Target, an AraC effector-binding domain-containing protein: MEYKIEIREIEPLCVAYMSYEGDVTKANRVFPKVFQSIHGKTNGAPFFNYLSMNPETKQGALELCVPTDEVPCTQDIEVKRMPRIKAVCVTHIGSYATLPLAYAAIDQYAVKHSLKISAPFREVFIKGPGMLFKGNPKKYITEIQFPILEEA

Starting design, a helical minibinder of 78 residues: MLTYEEGKKEVIKKLKEKKASPALSEMFLYVLPEASKRFDPERFSKAVKVAKRLIAENEDTPTTAFYVYLALKKVFNE

Co-folded model of the target and the binder:
């Protein structure tokens, strides 16, 4: 796959979110709960904010975020303002099975350009499965956004 | 110790056994040439073994994809 990598300023936004700690491969099971807490009234694409992950144990921490101005109707769901960030971004078109290629492309780009990229990073689901149907995974659109650490 | 062709054959066999999607097959077959270029035969054999394990365990979800990437990155960087 050929990827276009770009560096972008990402504006601040308010999100309803739920923290998840545990086996990260099971985190998307709770995503509908966040969306339901605001009655589906979102003003942007939902995303994971990955805080940490141990690849040997699958344990990690992430936040399931839905952009919104609504107050969540459940106590498990919180609201916060995400900061402005400058990030290395790549857009992946296709199923999640090939998403590792997009992560590899960002990593290679950062090395080539001597950029330090960091967690927390965002995985934005611009187009994904619907609530009842998967749709066509080849048409999913996912943007990965890794913040850049500006040091010398 | 595996040659590139032997390793590719083993990964293809595992992909067939799991009835892997075309997308998953494409991803793992992309990884093998890079591993063959970067690793001595002992490390290449280990990379094939890791690939086969990941094929057996994976679901097609975004958090599984990031886990797969990190596991492969660890192999490539060690």
């Amino acid at each position: 796959m050929e990827y276009k990598i770009e560096i972008r300023e990402i504006e601040p936004l308010c999100v309803a979110y739920m923290s998840y700690e545990g086996d990260v491969t099971k985190a998307n099971r709770v995503f509908p709960k966040v969306f339901q807490s605001i009655h589906g009234k979102t003003n942007g694409a939902p995303f994971f904010n990955y805080l940490s992950m141990n690849p040997e144990t699958k344990q990690g921490a992430l936040e399931l975020c839905v952009p919104t101005d609504e107050v969540p109707c459940t106590q498990d769901i919180e609201v916060k303002r995400m900061p402005r960030i400058k990030a290395v971004c790549v857009t992946h078109i296709g199923s999640y099975a090939t998403l590792p290629l997009a992560y590899a492309a960002i990593d290679q780009y950062a090395v080539k350009h001597s950029l330090k990229i960091s967690a927390p990073f965002r995985e934005v689901f611009i187009k994904g499965p619907g609530m009842l149907f998967k749709g066509n995974p080849k048409k999913y659109i996912t943007e990965i956004q890794f913040p850049i650490l500006e040091e010398a | 110790m595996l040659t590139y062709e032997e390793g590719k054959k083993e990964v293809i066999k595992k992909l067939k056994e799991k009835k892997a999607s075309p997308a998953l097959s494409e991803m793992f077959l992309y990884v093998l040439p890079e591993a063959s270029k970067r690793f001595d035969p002992e490390r290449f054999s280990k990379a094939v073994k890791v690939a086969k394990r990941l094929i057996a365990e994976n679901e097609d979800t975004p958090t599984t994809a990031f886990y797969v990437y990190l596991a492969l990155k660890k192999v490539f960087n060690e």

The target's site centers on a hydrophobic patch of strand residues, including F48, Y50, M53, F121 and F125. Helical residues from V24 to R29 and from Y96 to D107 flank it, with P55, E56 and K58 nearby. All structures and binding outcomes here are computed predictions, with no affinity measurements behind them. Each design is made from and compared with the baseline, the best design so far. Initially that is the starting design, which cannot be placed reliably on the target.

Judge E57D, which shortens an acidic side chain in the binder's helix 3: does predicted binding drop? No, it holds about steady, and the baseline stays. D57 only grazes target K58, probably too little contact to matter.

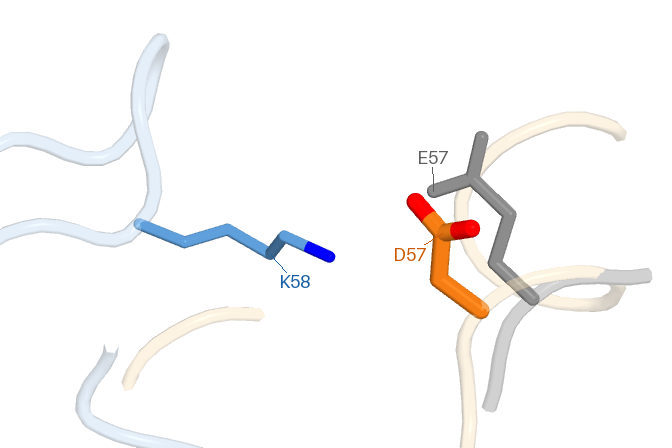
E57D beside target K58, with the old side chain gray, the new one orange and target residues blue. The close-ups each come from a single predicted structure, whose polar contacts are dashed; the description keeps to bonds found in a majority of the models.

Is T63L, which replaces a small polar residue in helix 4 with a larger hydrophobic one, predicted to bind better or worse? Neither; it is about the same and is not kept. The binder's placement remains uncertain.

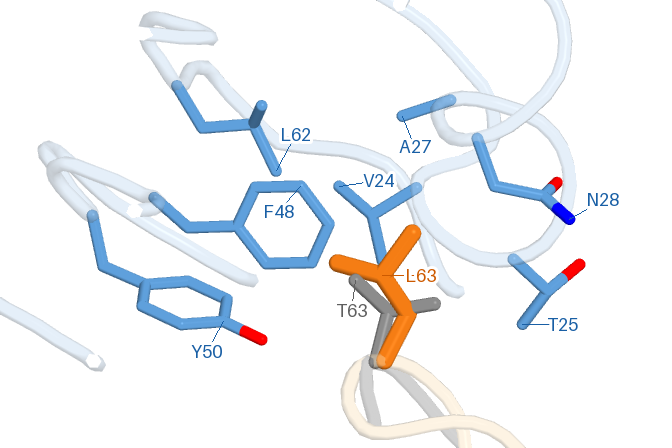
T63L near target V24, T25, N28, F48 and Y50.

Does L24F, which puts an aromatic ring in helix 2, enhance predicted binding? No, it reduces it. The ring may be too bulky, but there are no dependable contacts to confirm this.

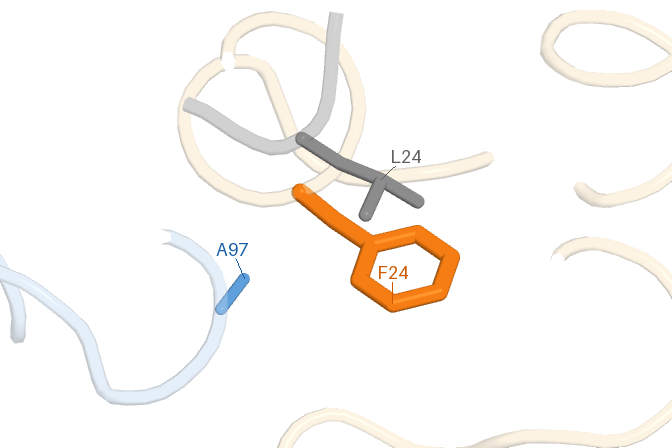
L24F beside target A97.

Does P62E/K73R, which adds an acid and exchanges one base for another in helix 4, help or hurt? It hurts predicted binding. With the complex still ill defined, neither mutation can be singled out.

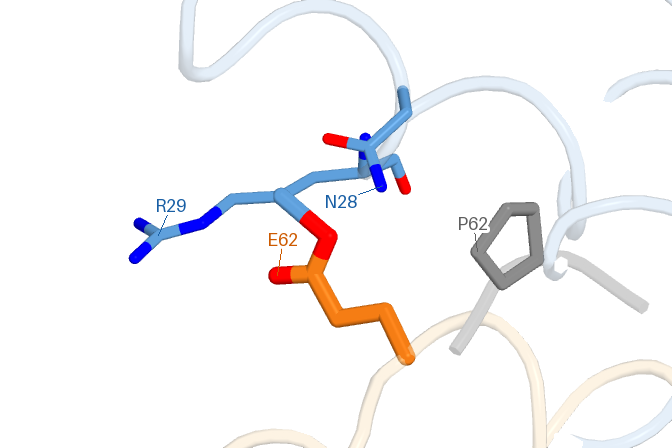
P62E near target N28 and R29, with the old binder laid onto the new pose.

What is the binding outcome of Y67R/L70V, which trades a ring for a positive charge and trims a hydrophobic side chain in helix 4? A predicted reduction. Lost nonpolar surface could be responsible, though the model is too uncertain to say.

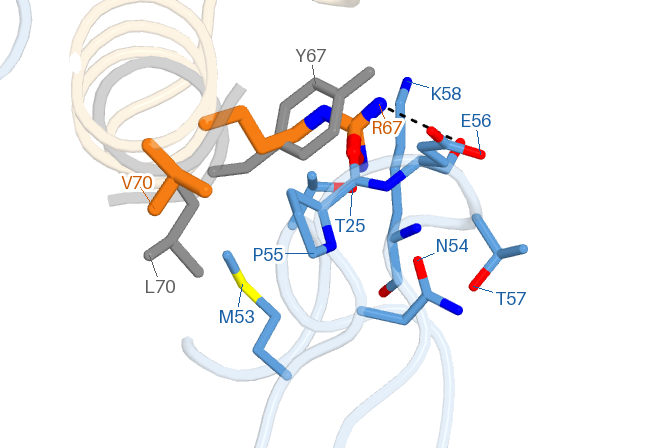
Y67R/L70V near target T25, M53, P55, E56 and K58.

Judge Y67F, which keeps that ring and removes only its hydroxyl: does predicted binding drop? Yes, it drops. Neither version settles convincingly on the target, so contacts offer no explanation.

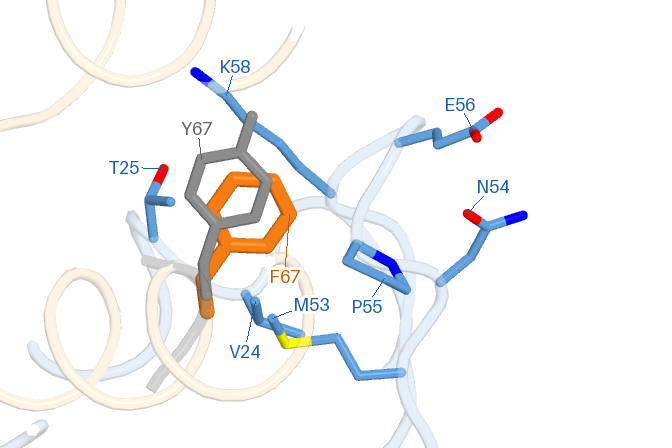
Y67F near target T25, M53, P55 and K58.

Suppose you are considering Y69M/K73R, which puts a flexible methionine and an arginine in helix 4. Is it expected to bind better or worse? Worse, again without a trustworthy structure to show why. The starting design is still the baseline.

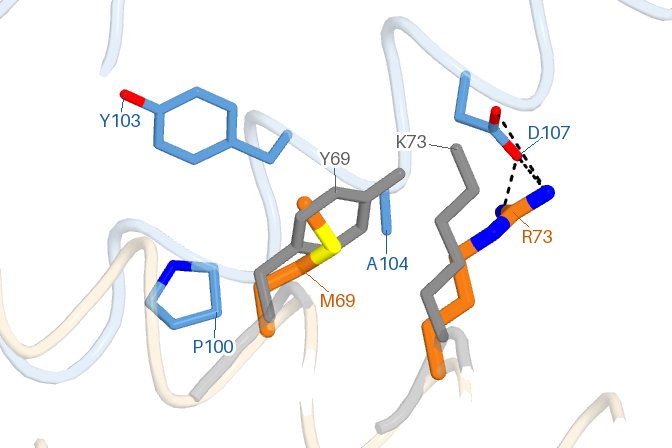
Y69M/K73R near target P100, Y103, A104 and D107.

Does Y69H, which gives the same helix 4 position a smaller, nitrogen-containing ring, enhance predicted binding? Yes, greatly, and this design becomes the baseline. The binder now has a well-defined placement, with H69 resting against target P100 and Y103 and hydrogen bonding to target D107. Histidine plausibly combines a flat packing surface with a hydrogen-bond donor at the right distance from the acid, a fit the longer tyrosine may miss.

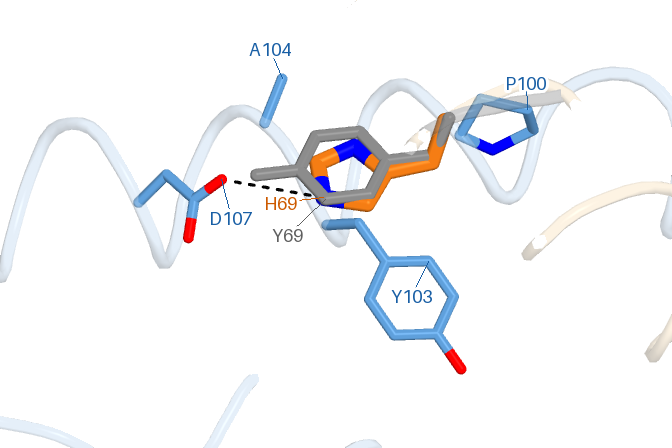
Y69H among target P100, Y103, A104 and D107.

Binder A23, in helix 2, brushes target S95 and T98, while the binder's loop residue D60 hydrogen bonds to the backbone of target A97. Does A23L/D60L help or hurt? It hurts predicted binding badly, and the placement becomes unreliable. Crowding at position 23 and loss of the polar group at position 60 are both possible causes.

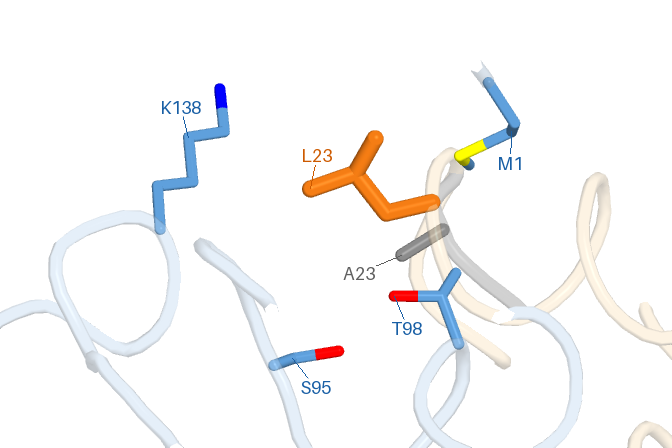
A23L near target S95 and T98, with the variant laid onto the earlier design's pose.

What is the outcome of A23M alone, which lengthens the side chain skimming target S95 and T98? A large reduction in predicted binding, with no clear docking position left. Enlarging this one residue is enough to do harm, which suggests that its light contact conceals a shortage of room.

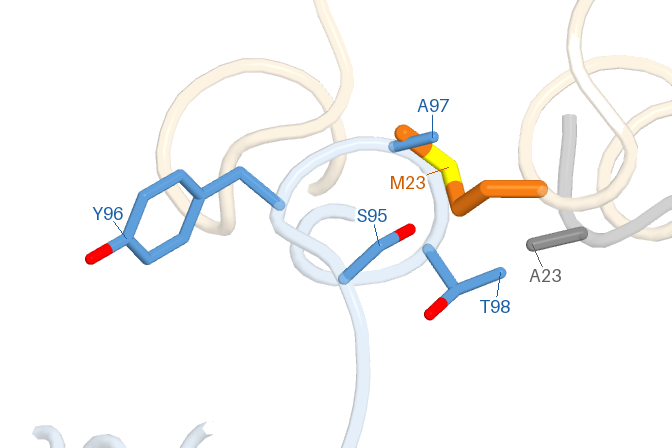
A23M near target S95, Y96, A97 and T98, with the variant laid onto the earlier design's pose.

Binder Y67 lies against target T25, M53, P55 and K58, and binder H69 engages target P100, Y103 and D107. Judge Y67E/H69N: does predicted binding drop? Yes, steeply, and the complex is no longer modelled with confidence. Removing both rings probably strips packing from two parts of the site, though their shares cannot be separated.

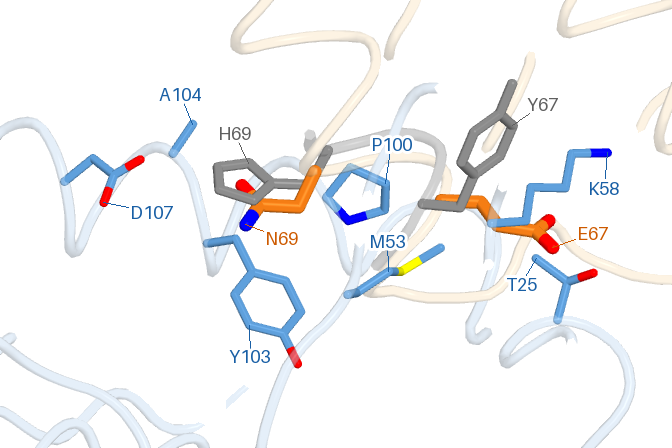
Y67E/H69N near target M53, K58, Y103 and D107, with the variant laid onto the earlier design's pose.

D60E lengthens the loop acid that hydrogen bonds to the backbone of target A97. Should you expect better or worse binding? Better; predicted binding improves, and D60E joins Y69H in the baseline. E60 packs against A97 in place of the hydrogen bond. The extra methylene may let the loop sit more comfortably while keeping its charge, although the contacts alone do not explain the gain.

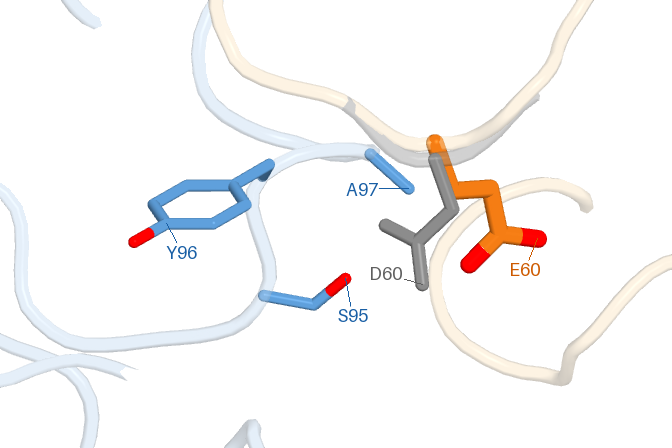
D60E beside target S95, Y96 and A97.

Binder P62, in helix 4, nestles against the target's aromatic F48, Y96 and F125. Does P62R enhance predicted binding? No, it reduces it sharply. R62 keeps those partners and adds a hydrogen bond to target N28, but its neighbors shift: binder T63 leaves its packing with target V24 and Y50 for A27 and N28, and binder T64 meets target T25. A long, charged side chain probably suits this aromatic patch poorly and displaces the helix.

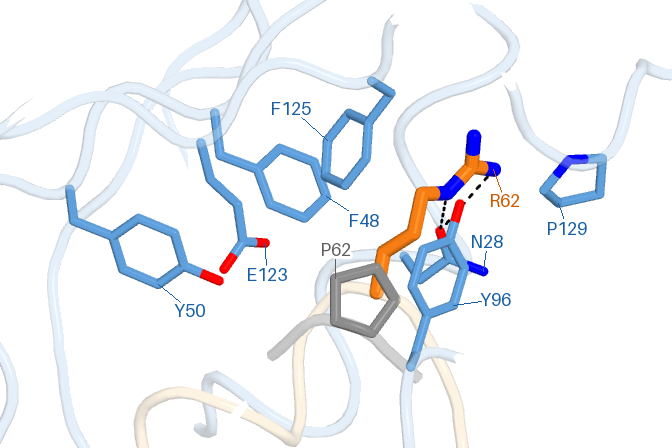
P62R among target N28, F48, Y50, Y96 and F125.

Binder A23 lightly touches target S95, A97 and T98. Binder T63 packs against target V24, T25, F48 and Y50, and hydrogen bonds to N28 and the backbone of V24 and T25. Does A23D/T63P help or hurt? It hurts predicted binding. D23 gains a hydrogen bond to S95, while P63 retains only packing with V24 and F48. Elsewhere, the backbone of binder P62 hydrogen bonds to target Y50, and binder K73 leans on target D107. The cost could come from a charge in cramped surroundings or from losing threonine's hydrogen bonds; this pair cannot distinguish them.

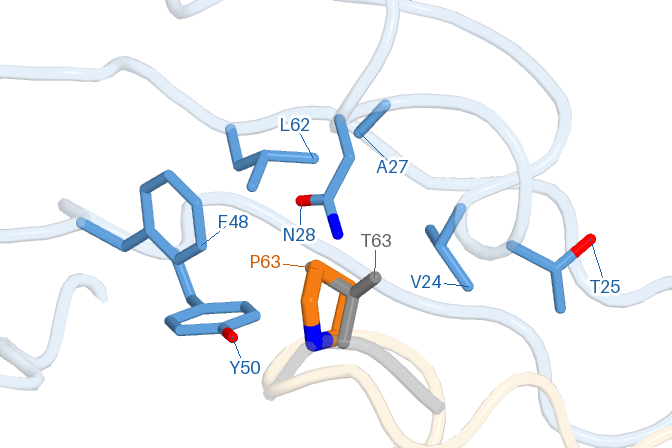
T63P near target V24, T25, N28, F48 and Y50.

Binder F39, in a loop, makes no lasting target contact, whereas F66 in helix 4 sits against target Y50, M53, Y103 and F121. What is the outcome of F39L/F66L? A predicted improvement, and both mutations enter the baseline. L66 touches the same residues, and L39 stays off the interface. Leucine may fit the hydrophobic patch more easily, or the loop change may benefit the binder's own fold; neither mutation can take the credit alone.

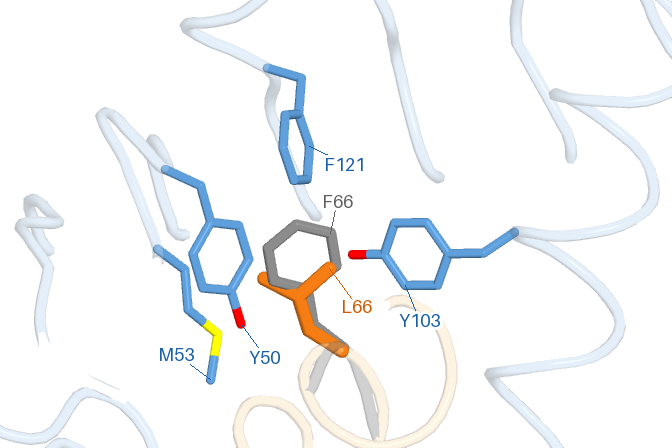
F66L among target Y50, M53, Y103 and F121.

Judge L24F on this baseline, where binder L24 rests on target A97: does predicted binding drop? Yes, and by a lot. F24 still touches A97, but binder Y67 loses its packing with target T25, and binder K74 its packing with target E56. These distant losses suggest that the larger ring tilts the binder or disturbs how its helices fit together.

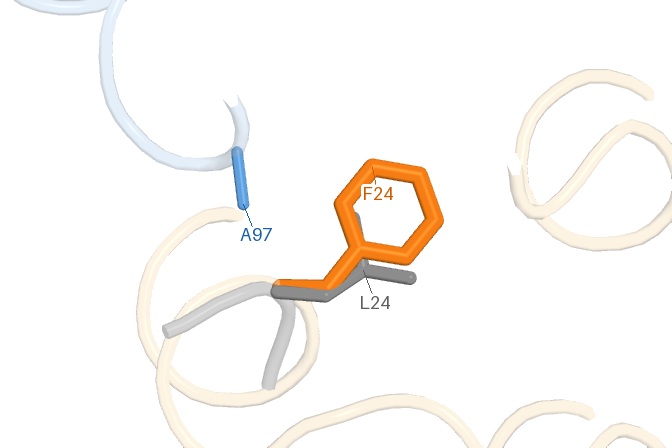
L24F next to target A97.

Binder K49, in helix 3, has no persistent partner on the target. Is K49R predicted to bind better or worse? Neither; it is about the same, so K49 stays. R49 also makes no stable contact, and keeping the charge at a position off the interface presumably changes little.

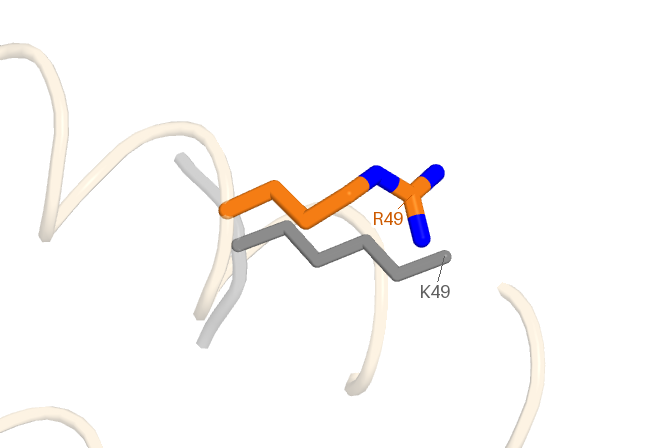
K49R, with no target residue close enough to be drawn.

Binder T63 now hydrogen bonds to the backbone of target V24 and T25 and packs against both, as well as F48 and Y50. Does T63P alone enhance predicted binding? No, it is essentially unaltered, and the baseline keeps threonine. P63 loses the hydrogen bonds but packs against target V24, N28 and F48, while binder T61, P62 and H69 gain packing with target N28, F48 and A104, respectively. These contacts may compensate. The result also points to A23D as the likelier liability in A23D/T63P, although the baseline has since changed.

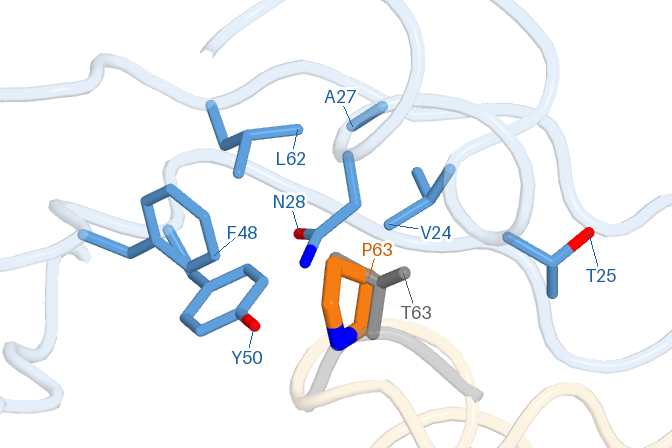
T63P among target V24, T25, N28, F48 and Y50.

Binder R38, in helix 2, has no regular target contact, while L66 lies against target Y50, M53, Y103 and F121. Does R38E/L66Q help or hurt? It hurts predicted binding. E38 remains off the interface, and Q66 keeps the same neighbors. Burying a polar amide among hydrophobic residues is a likely cost, but the charge reversal at position 38 could contribute too.

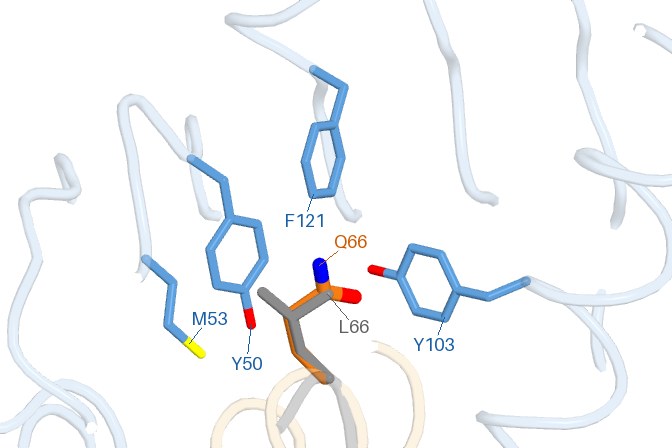
L66Q among target Y50, M53, Y103 and F121.

The best design overall carries F39L/D60E/F66L/Y69H, has a confidently modelled interface and is predicted to bind far better than the start: MLTYEEGKKEVIKKLKEKKASPALSEMFLYVLPEASKRLDPERFSKAVKVAKRLIAENEETPTTALYVHLALKKVFNE

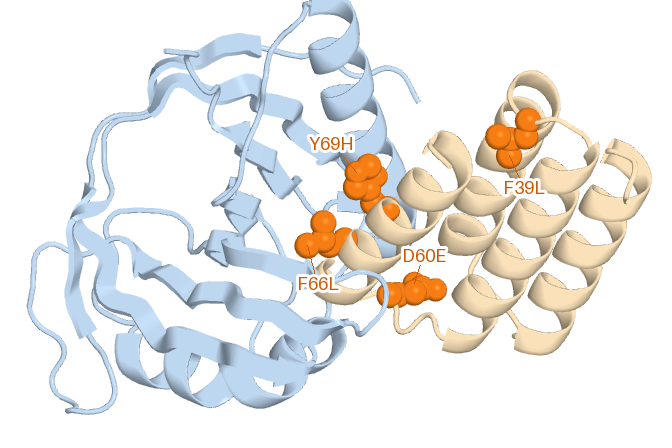
The final complex, with the target pale blue, the binder pale orange and the side chains changed by F39L/D60E/F66L/Y69H as orange spheres.

Against this target, the predictions favor a helix with a hydrophobic face and polar groups at its margins. The binder's helix 4 carries most of the interface: P62 meets target Y96 and F125, L66 covers target Y50, M53, Y103 and F121, and Y67 and L70 lie on target M53 and P55. The clearest preference is for histidine at position 69, packing against target P100 and Y103 while hydrogen bonding to D107. Position 63 accepts threonine or proline, so its hydrogen bonds appear dispensable.

Around that helix, binder L24, M27 and Y30 supply hydrophobic packing along target A97 to L101, and glutamate is favored over aspartate at position 60. Binder E57, E59, K73 and K74 form modelled salt bridges with target K58, R29, D107 and E56, respectively, though their individual value is not established.

The predictions argue for keeping alanine at position 23 and avoiding phenylalanine at 24 and arginine at 62. Less firmly, they favor retaining tyrosine at 67 and a nonpolar side chain at 66. A side chain whose size and polarity suit its surroundings appears to matter more than simply adding a hydrogen bond.